User: An arginine stands beside a row of small hydrophobic side chains on one helix of my target, an OmpR/PhoB-type domain-containing protein from Actinomycetes. How does this 70-residue minibinder meet that surface?

Target: MEIRILGPLVLAHAGQTATPTAPKPRSVLGLLLLNADQTVPVSALIQDLWGASPPVSALTTLQTYVLQIRKCFAGLLDVPVAEVAKRVLVTVPGGYVLRVAPDEFDLRLFEQLASAGRRALAAGENVDAAALLVRACALWRGPALADVRAGTVAEPRLKALEQTRLTTVEQCIEARMRLGHHQDVLAELTLLIAEHGLNENLCAQLMVALHRSGQRREALAVFHRLRTSMVEELGLEPSKRLHLLQQAVLADDPALEVAPRDDGLTQLLDHLALQRPRTR

Starting binder: SELIESIEEIKELIKEAAENSKKPKYYEELYKEAEALKEKVKNGRYYSFAELIREFIPIIITFIIYLSAD

Expert: Every structure and outcome here is computed, and no experiment backs them. The arginine is target R135, which forms a salt bridge with E33 on binder helix 2. Binder helix 3 lies along target V127, A130, A131, V134 and A138, while binder Y47, E51 and E55 gather around target R4. Each candidate is compared with the parent sequence, meaning the best binder so far.

User: In which direction do four binder swaps push binding: G to P at position 44, Y to V at 46, I to Q at 64 and I to Y at 65?

Expert: Sharply downward, in the prediction. Loop residues 44 and 46 originally graze target G15, while on helix 3, I64 grazes target D184 and I65 rests against target A130. No reliable bound arrangement emerges for the candidate. Tyrosine may crowd the helix contact or proline may distort the loop, but the effects cannot be separated.

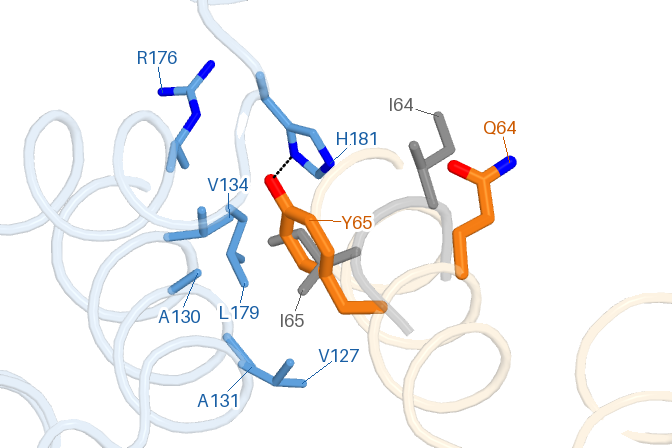
I to Y at 65 and I to Q at 64, with old side chains gray, new ones orange, and target residues including V127, A130 and H181 blue. Throughout, dashed lines are the polar contacts of just the one model drawn; the text goes by what most predictions agree on, which may be fewer bonds.

User: Is P to A at position 58 likely to make the binder stickier toward the target?

Expert: Yes, likely stickier, and this becomes the parent sequence. The proline in helix 3 sits against target A138, whereas alanine only brushes V134 and A138. Binder E51 gains contact with target R141, though binder K40 and Y47 lose interactions. The contacts hardly explain the gain. Alanine may steady the helix by restoring the backbone hydrogen bond that proline cannot donate.

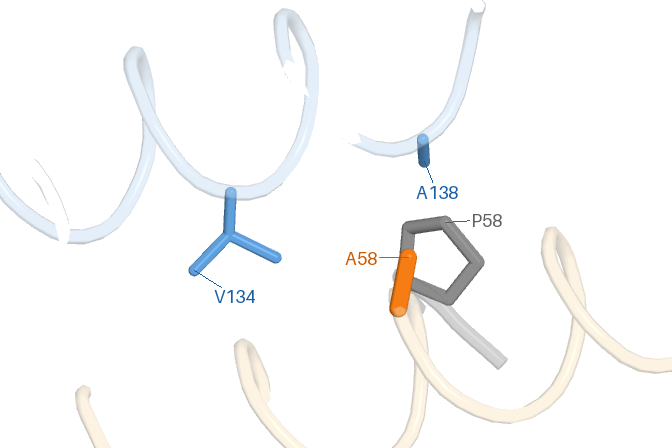
P to A at 58, beside target V134 and A138.

User: Does Y to R at position 26 strengthen or weaken the complex?

Expert: It is predicted to do neither, so the parent sequence stays. On helix 2, tyrosine's hydrogen bond to target D128 gives way to a salt bridge, and arginine also leans on target V127. Either side chain seems an adequate partner for that acid.

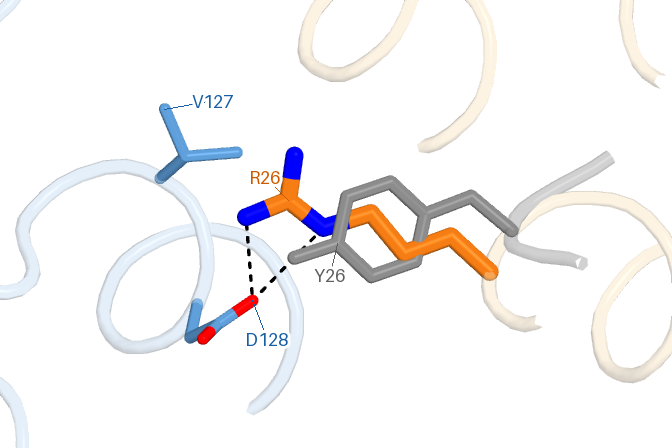
Y to R at 26, with target V127 and D128.

User: Does Y to H at position 66 make this binder stickier?

Expert: No, far less sticky, as modelled. This helix 3 tyrosine covers target V127 and A131, which histidine scarcely reaches. A smaller, more polar ring probably leaves that hydrophobic patch exposed.

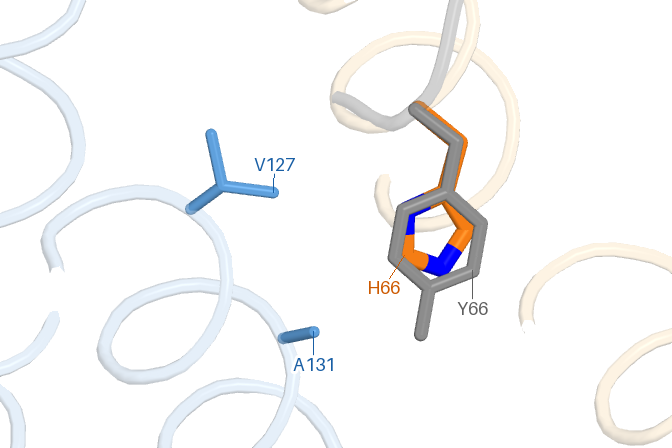
Y to H at 66, facing target V127 and A131.

User: In which direction does Y to I at position 66 push binding?

Expert: Steeply downward, by computation. Isoleucine loses target A131 and only skims V127. Binder T62 picks up A131, but binder I65 loses its hold on V127. Being hydrophobic is apparently insufficient here without tyrosine's reach.

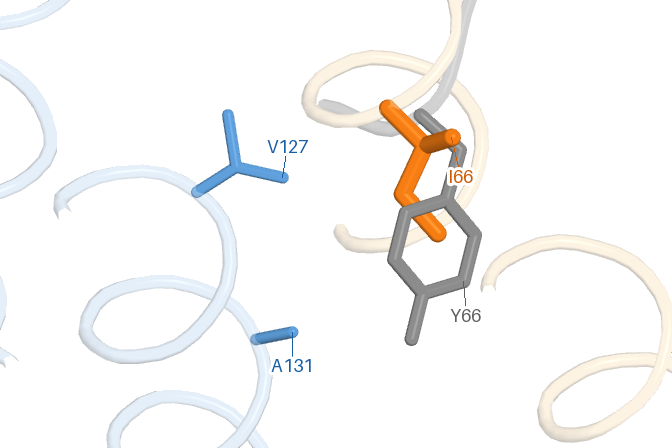
Y to I at 66, near target V127 and A131.

User: Is Y to W at position 66 likely to make the binder stickier?

Expert: No, likely less sticky, though the loss is milder than with histidine or isoleucine. Tryptophan still covers target V127 and A131, but binder Y26 loses its hydrogen bond to target D128. The larger ring may preserve packing while disturbing its neighbors, and tyrosine stays.

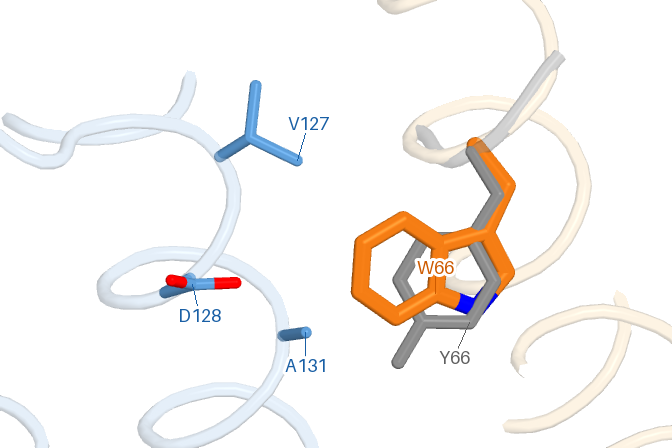
Y to W at 66, with target V127, D128 and A131.

User: Does I to M at position 61 strengthen or weaken the complex?

Expert: It weakens the predicted complex. Both side chains reach from helix 3 to target V134, so the contacts leave this unexplained. Flexible methionine may pay more to settle into place than branched isoleucine.

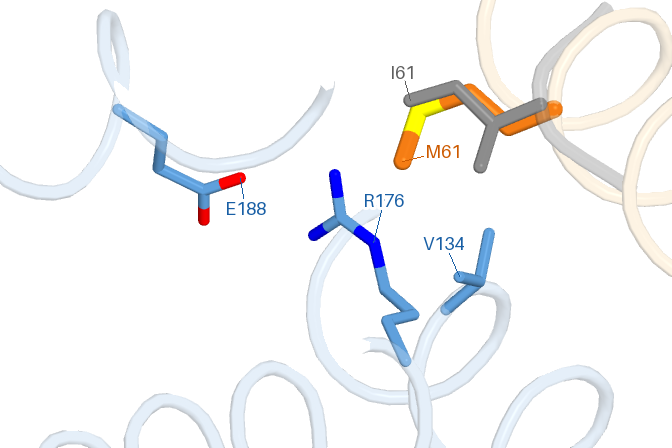
I to M at 61, with target V134, R176 and E188.

User: Do R to F at position 54, A to I at 58, T to N at 62 and A to V at 69 make this binder stickier?

Expert: No, it is expected to be much less sticky. In the parent sequence, the first three lightly touch the target between A131 and R141, and binder A69 nestles against target V127. The candidate has no dependable placement. Extra bulk along helix 3 could prevent a close fit, but no single swap can be blamed.

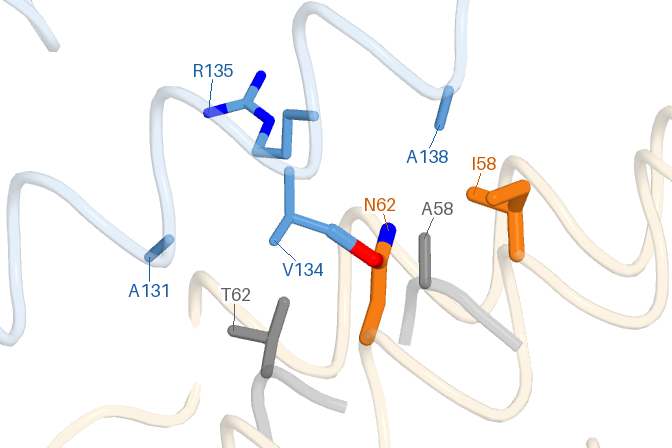
T to N at 62 and A to I at 58, along target A131, V134, R135 and A138.

User: In which direction does T to I at position 62 push binding?

Expert: Strongly upward in the prediction, making this the parent sequence. Threonine only grazes target A131 and V134, while isoleucine fits against both and against R135. Binder Y66 gains a hydrogen bond to R135, and binder Y47 gains contacts with target R4 and T17. Replacing a hydroxyl with more hydrocarbon plausibly fills a hydrophobic gap beneath helix 3.

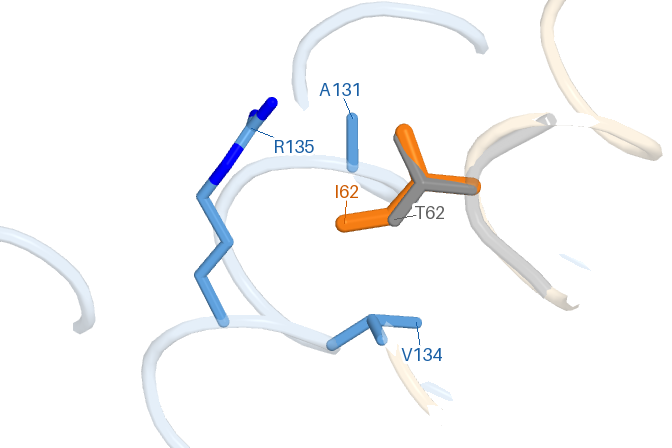
T to I at 62 near target A131, V134 and R135, with the old binder laid onto the new pose.

User: Are E to D at position 19, R to Y at 54, and I to V at both 62 and 65 likely to make the binder stickier?

Expert: No, likely far less sticky. Position 19 on helix 1 has no lasting contact, and positions 54 and 65 keep their partners. Valine at 62, however, falls short of target R135. Binder Y66 also loses its hydrogen bond there, and binder Y26 loses target V127. Thinner packing is a reasonable guess, though no swap is isolated.

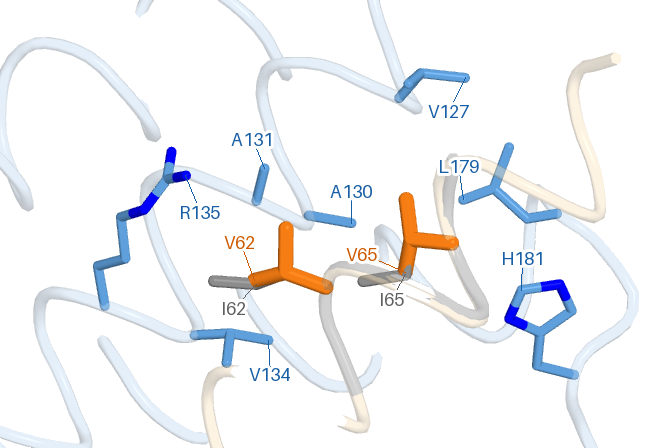
I to V at 62 and 65, with target residues including V127, A130, V134 and R135.

User: Do E to L at position 16, A to G at 17, E to Q at 19 and E to D at 51 strengthen or weaken the complex?

Expert: Neither, as computed, and they are not kept. The three helix 1 positions make no steady target contact before or after. On helix 3, aspartate at 51 preserves the salt bridge to target R4 and adds contact with R141, suggesting that either acid serves.

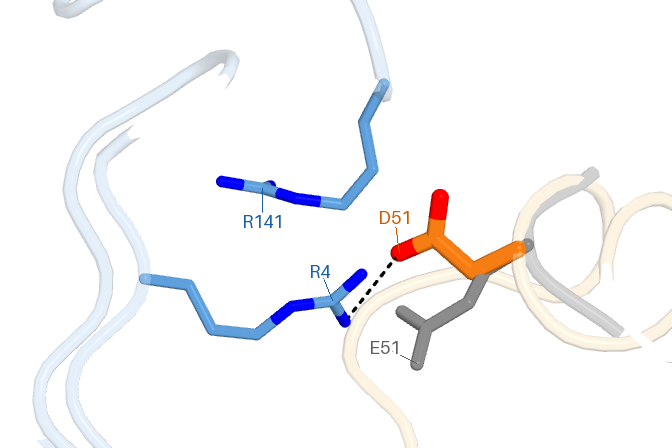
E to D at 51, with target R4 and R141.

User: Do E to M at position 2, Y to R at 26, Y to D at 47 and E to D at 51 make this binder stickier?

Expert: Yes, it is predicted to be stickier, and all four enter the parent sequence. The loop tyrosine at 47 hydrogen-bonds to target E2 and lies across R4, V10, A12 and T17. Aspartate keeps V10 and forms salt bridges with target R4 and R141. Binder position 51 trades its R4 bridge for contact with R141, binder R26 pairs with target D128, and position 2 remains off the interface. An acid between two arginines is an appealing explanation, but that swap never appears alone.

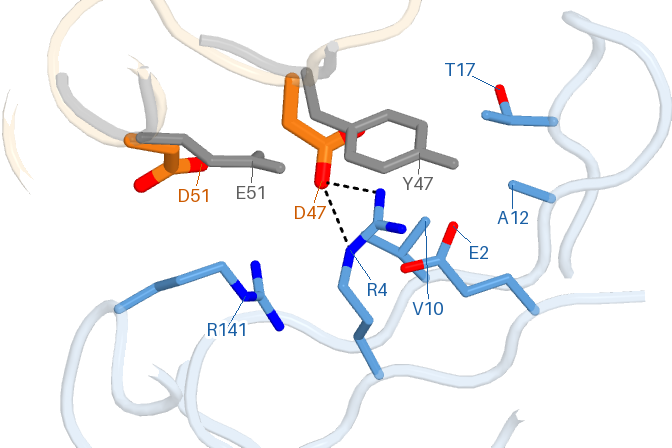
Y to D at 47 and E to D at 51, with target residues including R4, V10 and R141.

User: In which direction do I to E at position 61, I to S at 62, I to W at 65 and A to D at 69 push binding?

Expert: Far downward, in the model. These helix 3 residues originally cover the target from V127 to R135, and the candidate finds no convincing way to dock. Two charges, a small polar group and a bulky ring probably suit that largely hydrophobic strip poorly.

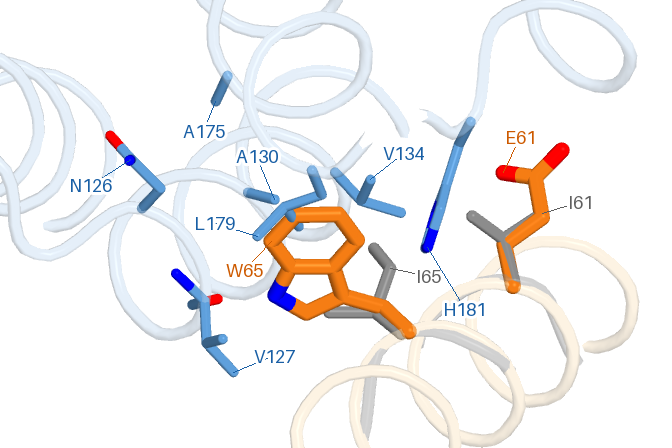
I to W at 65 and I to E at 61 near target V127, A130 and V134, with the candidate laid onto the earlier design's pose.

User: Is I to E at position 64 likely to make the binder stickier?

Expert: No, likely unchanged, so isoleucine remains. It only skims target H181 and D184, and glutamate makes no lasting contact. This edge of helix 3 appears exposed enough to tolerate a charge.

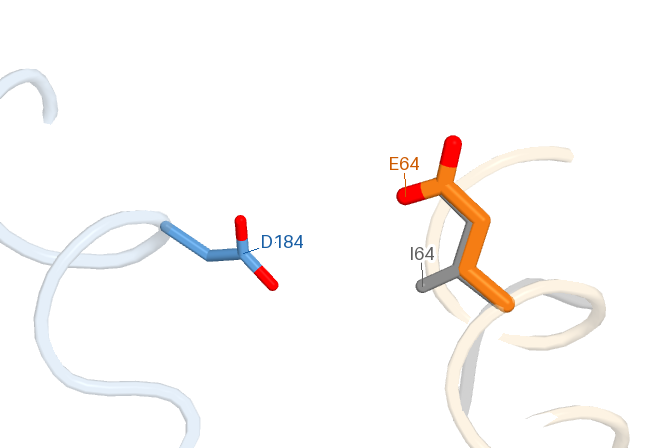
I to E at 64, near target D184.

User: Do L to V at position 30, D to N at 47, R to Y at 54 and I to V at 65 strengthen or weaken the complex?

Expert: They are predicted to weaken it. Neutral asparagine at 47 loses the salt bridges to target R4 and R141, although binder E55 now pairs with R141 and binder K40 brings a like charge near it. Position 30 on helix 2 still grazes target R135, position 54 loses its faint contacts, and valine at 65 adds target L179. Poorer charge pairing may contribute, but the swaps are entangled.

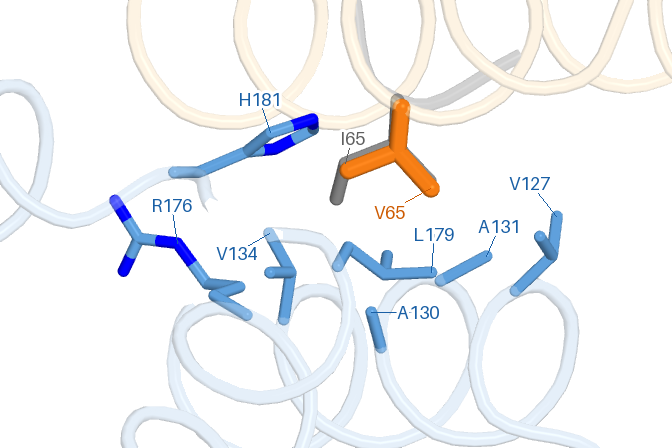
I to V at 65, with target residues including V127, A130 and L179.

User: Do R to K at position 26, E to F at 33, D to F at 47 and A to S at 69 make this binder stickier?

Expert: No, much less sticky by prediction. Lysine lets go of target V127 and D128. The phenylalanines still touch target R135 and R4 but cannot form the acids' salt bridges. Serine keeps V127, while binder I65 loses it and binder Y66 loses its hydrogen bond. Together, this suggests that packing alone does not replace the charged pairs.

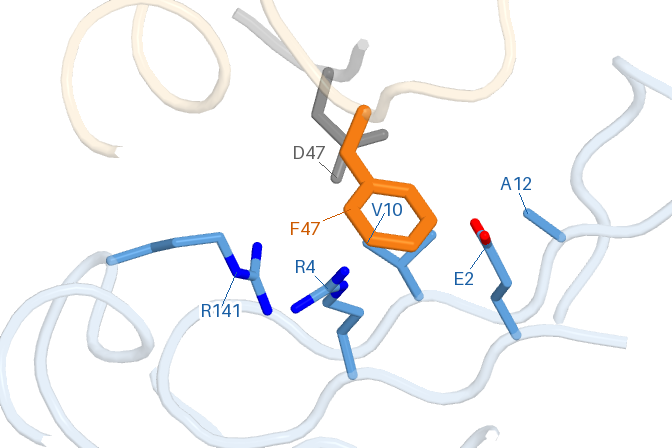
D to F at 47, with target residues including R4, V10 and R141.

User: In which direction do R to Q at position 26, E to D at 33, R to M at 45 and I to Y at 62 push binding?

Expert: Heavily downward, as computed. In the parent sequence, positions 26 and 33 pair with target D128 and R135, loop position 45 brushes target A14 and G15, and position 62 fits against target A131, V134 and R135. The candidate's placement is too uncertain to read. Tyrosine may be oversized there, and the salt bridges may suffer too.

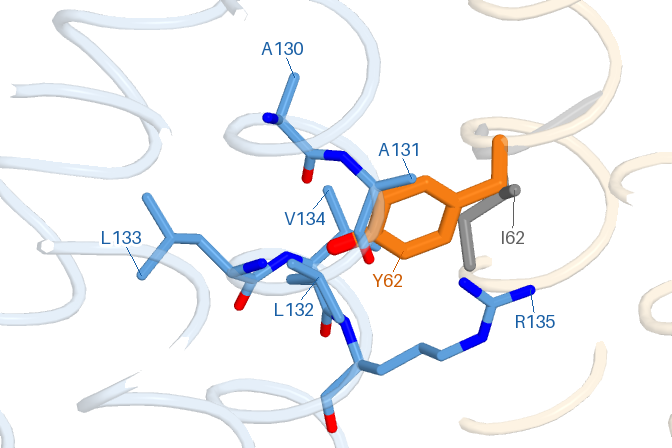
I to Y at 62 near target A131, V134 and R135, with the candidate laid onto the earlier design's pose.

User: Which design comes out best, and what does this target want?

Expert: The best carries M2, R26, D47, D51, A58 and I62. Its interface is confidently modelled, and it is predicted to bind far better than the start.

Final binder: SMLIESIEEIKELIKEAAENSKKPKRYEELYKEAEALKEKVKNGRYDSFADLIREFIAIIIIFIIYLSAD

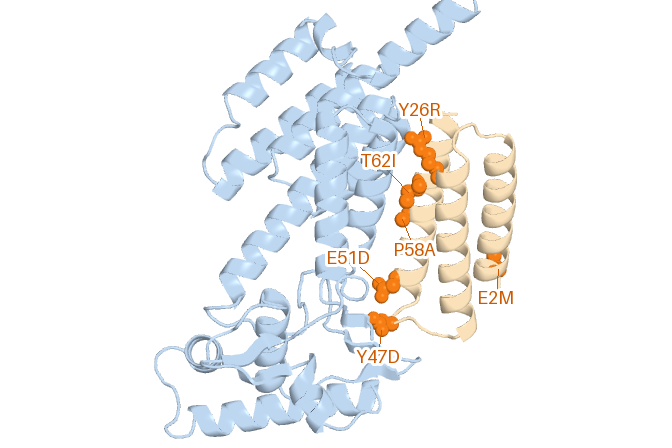
The final complex, with the target pale blue, the binder pale orange and side chains that differ from the start as orange spheres.

The predictions favor a helix with a closely fitted hydrophobic face. Binder I61 and I62 cover target V134, I65 and A69 meet target V127, and Y66 spans target V127 and A131 while hydrogen-bonding to R135. Single swaps support alanine over proline at 58, isoleucine at 61 and 62, and tyrosine at 66, whereas position 64 tolerates glutamate.

Around that core, grouped swaps suggest complementary partners: acids at binder 33 and 47 for target R135, R4 and R141. Arginine or tyrosine at binder 26 serves target D128. The predictions disfavor shrinking or enlarging the ring at 66, as well as combinations that strip the flanking salt bridges or put charge or excess bulk on the hydrophobic face.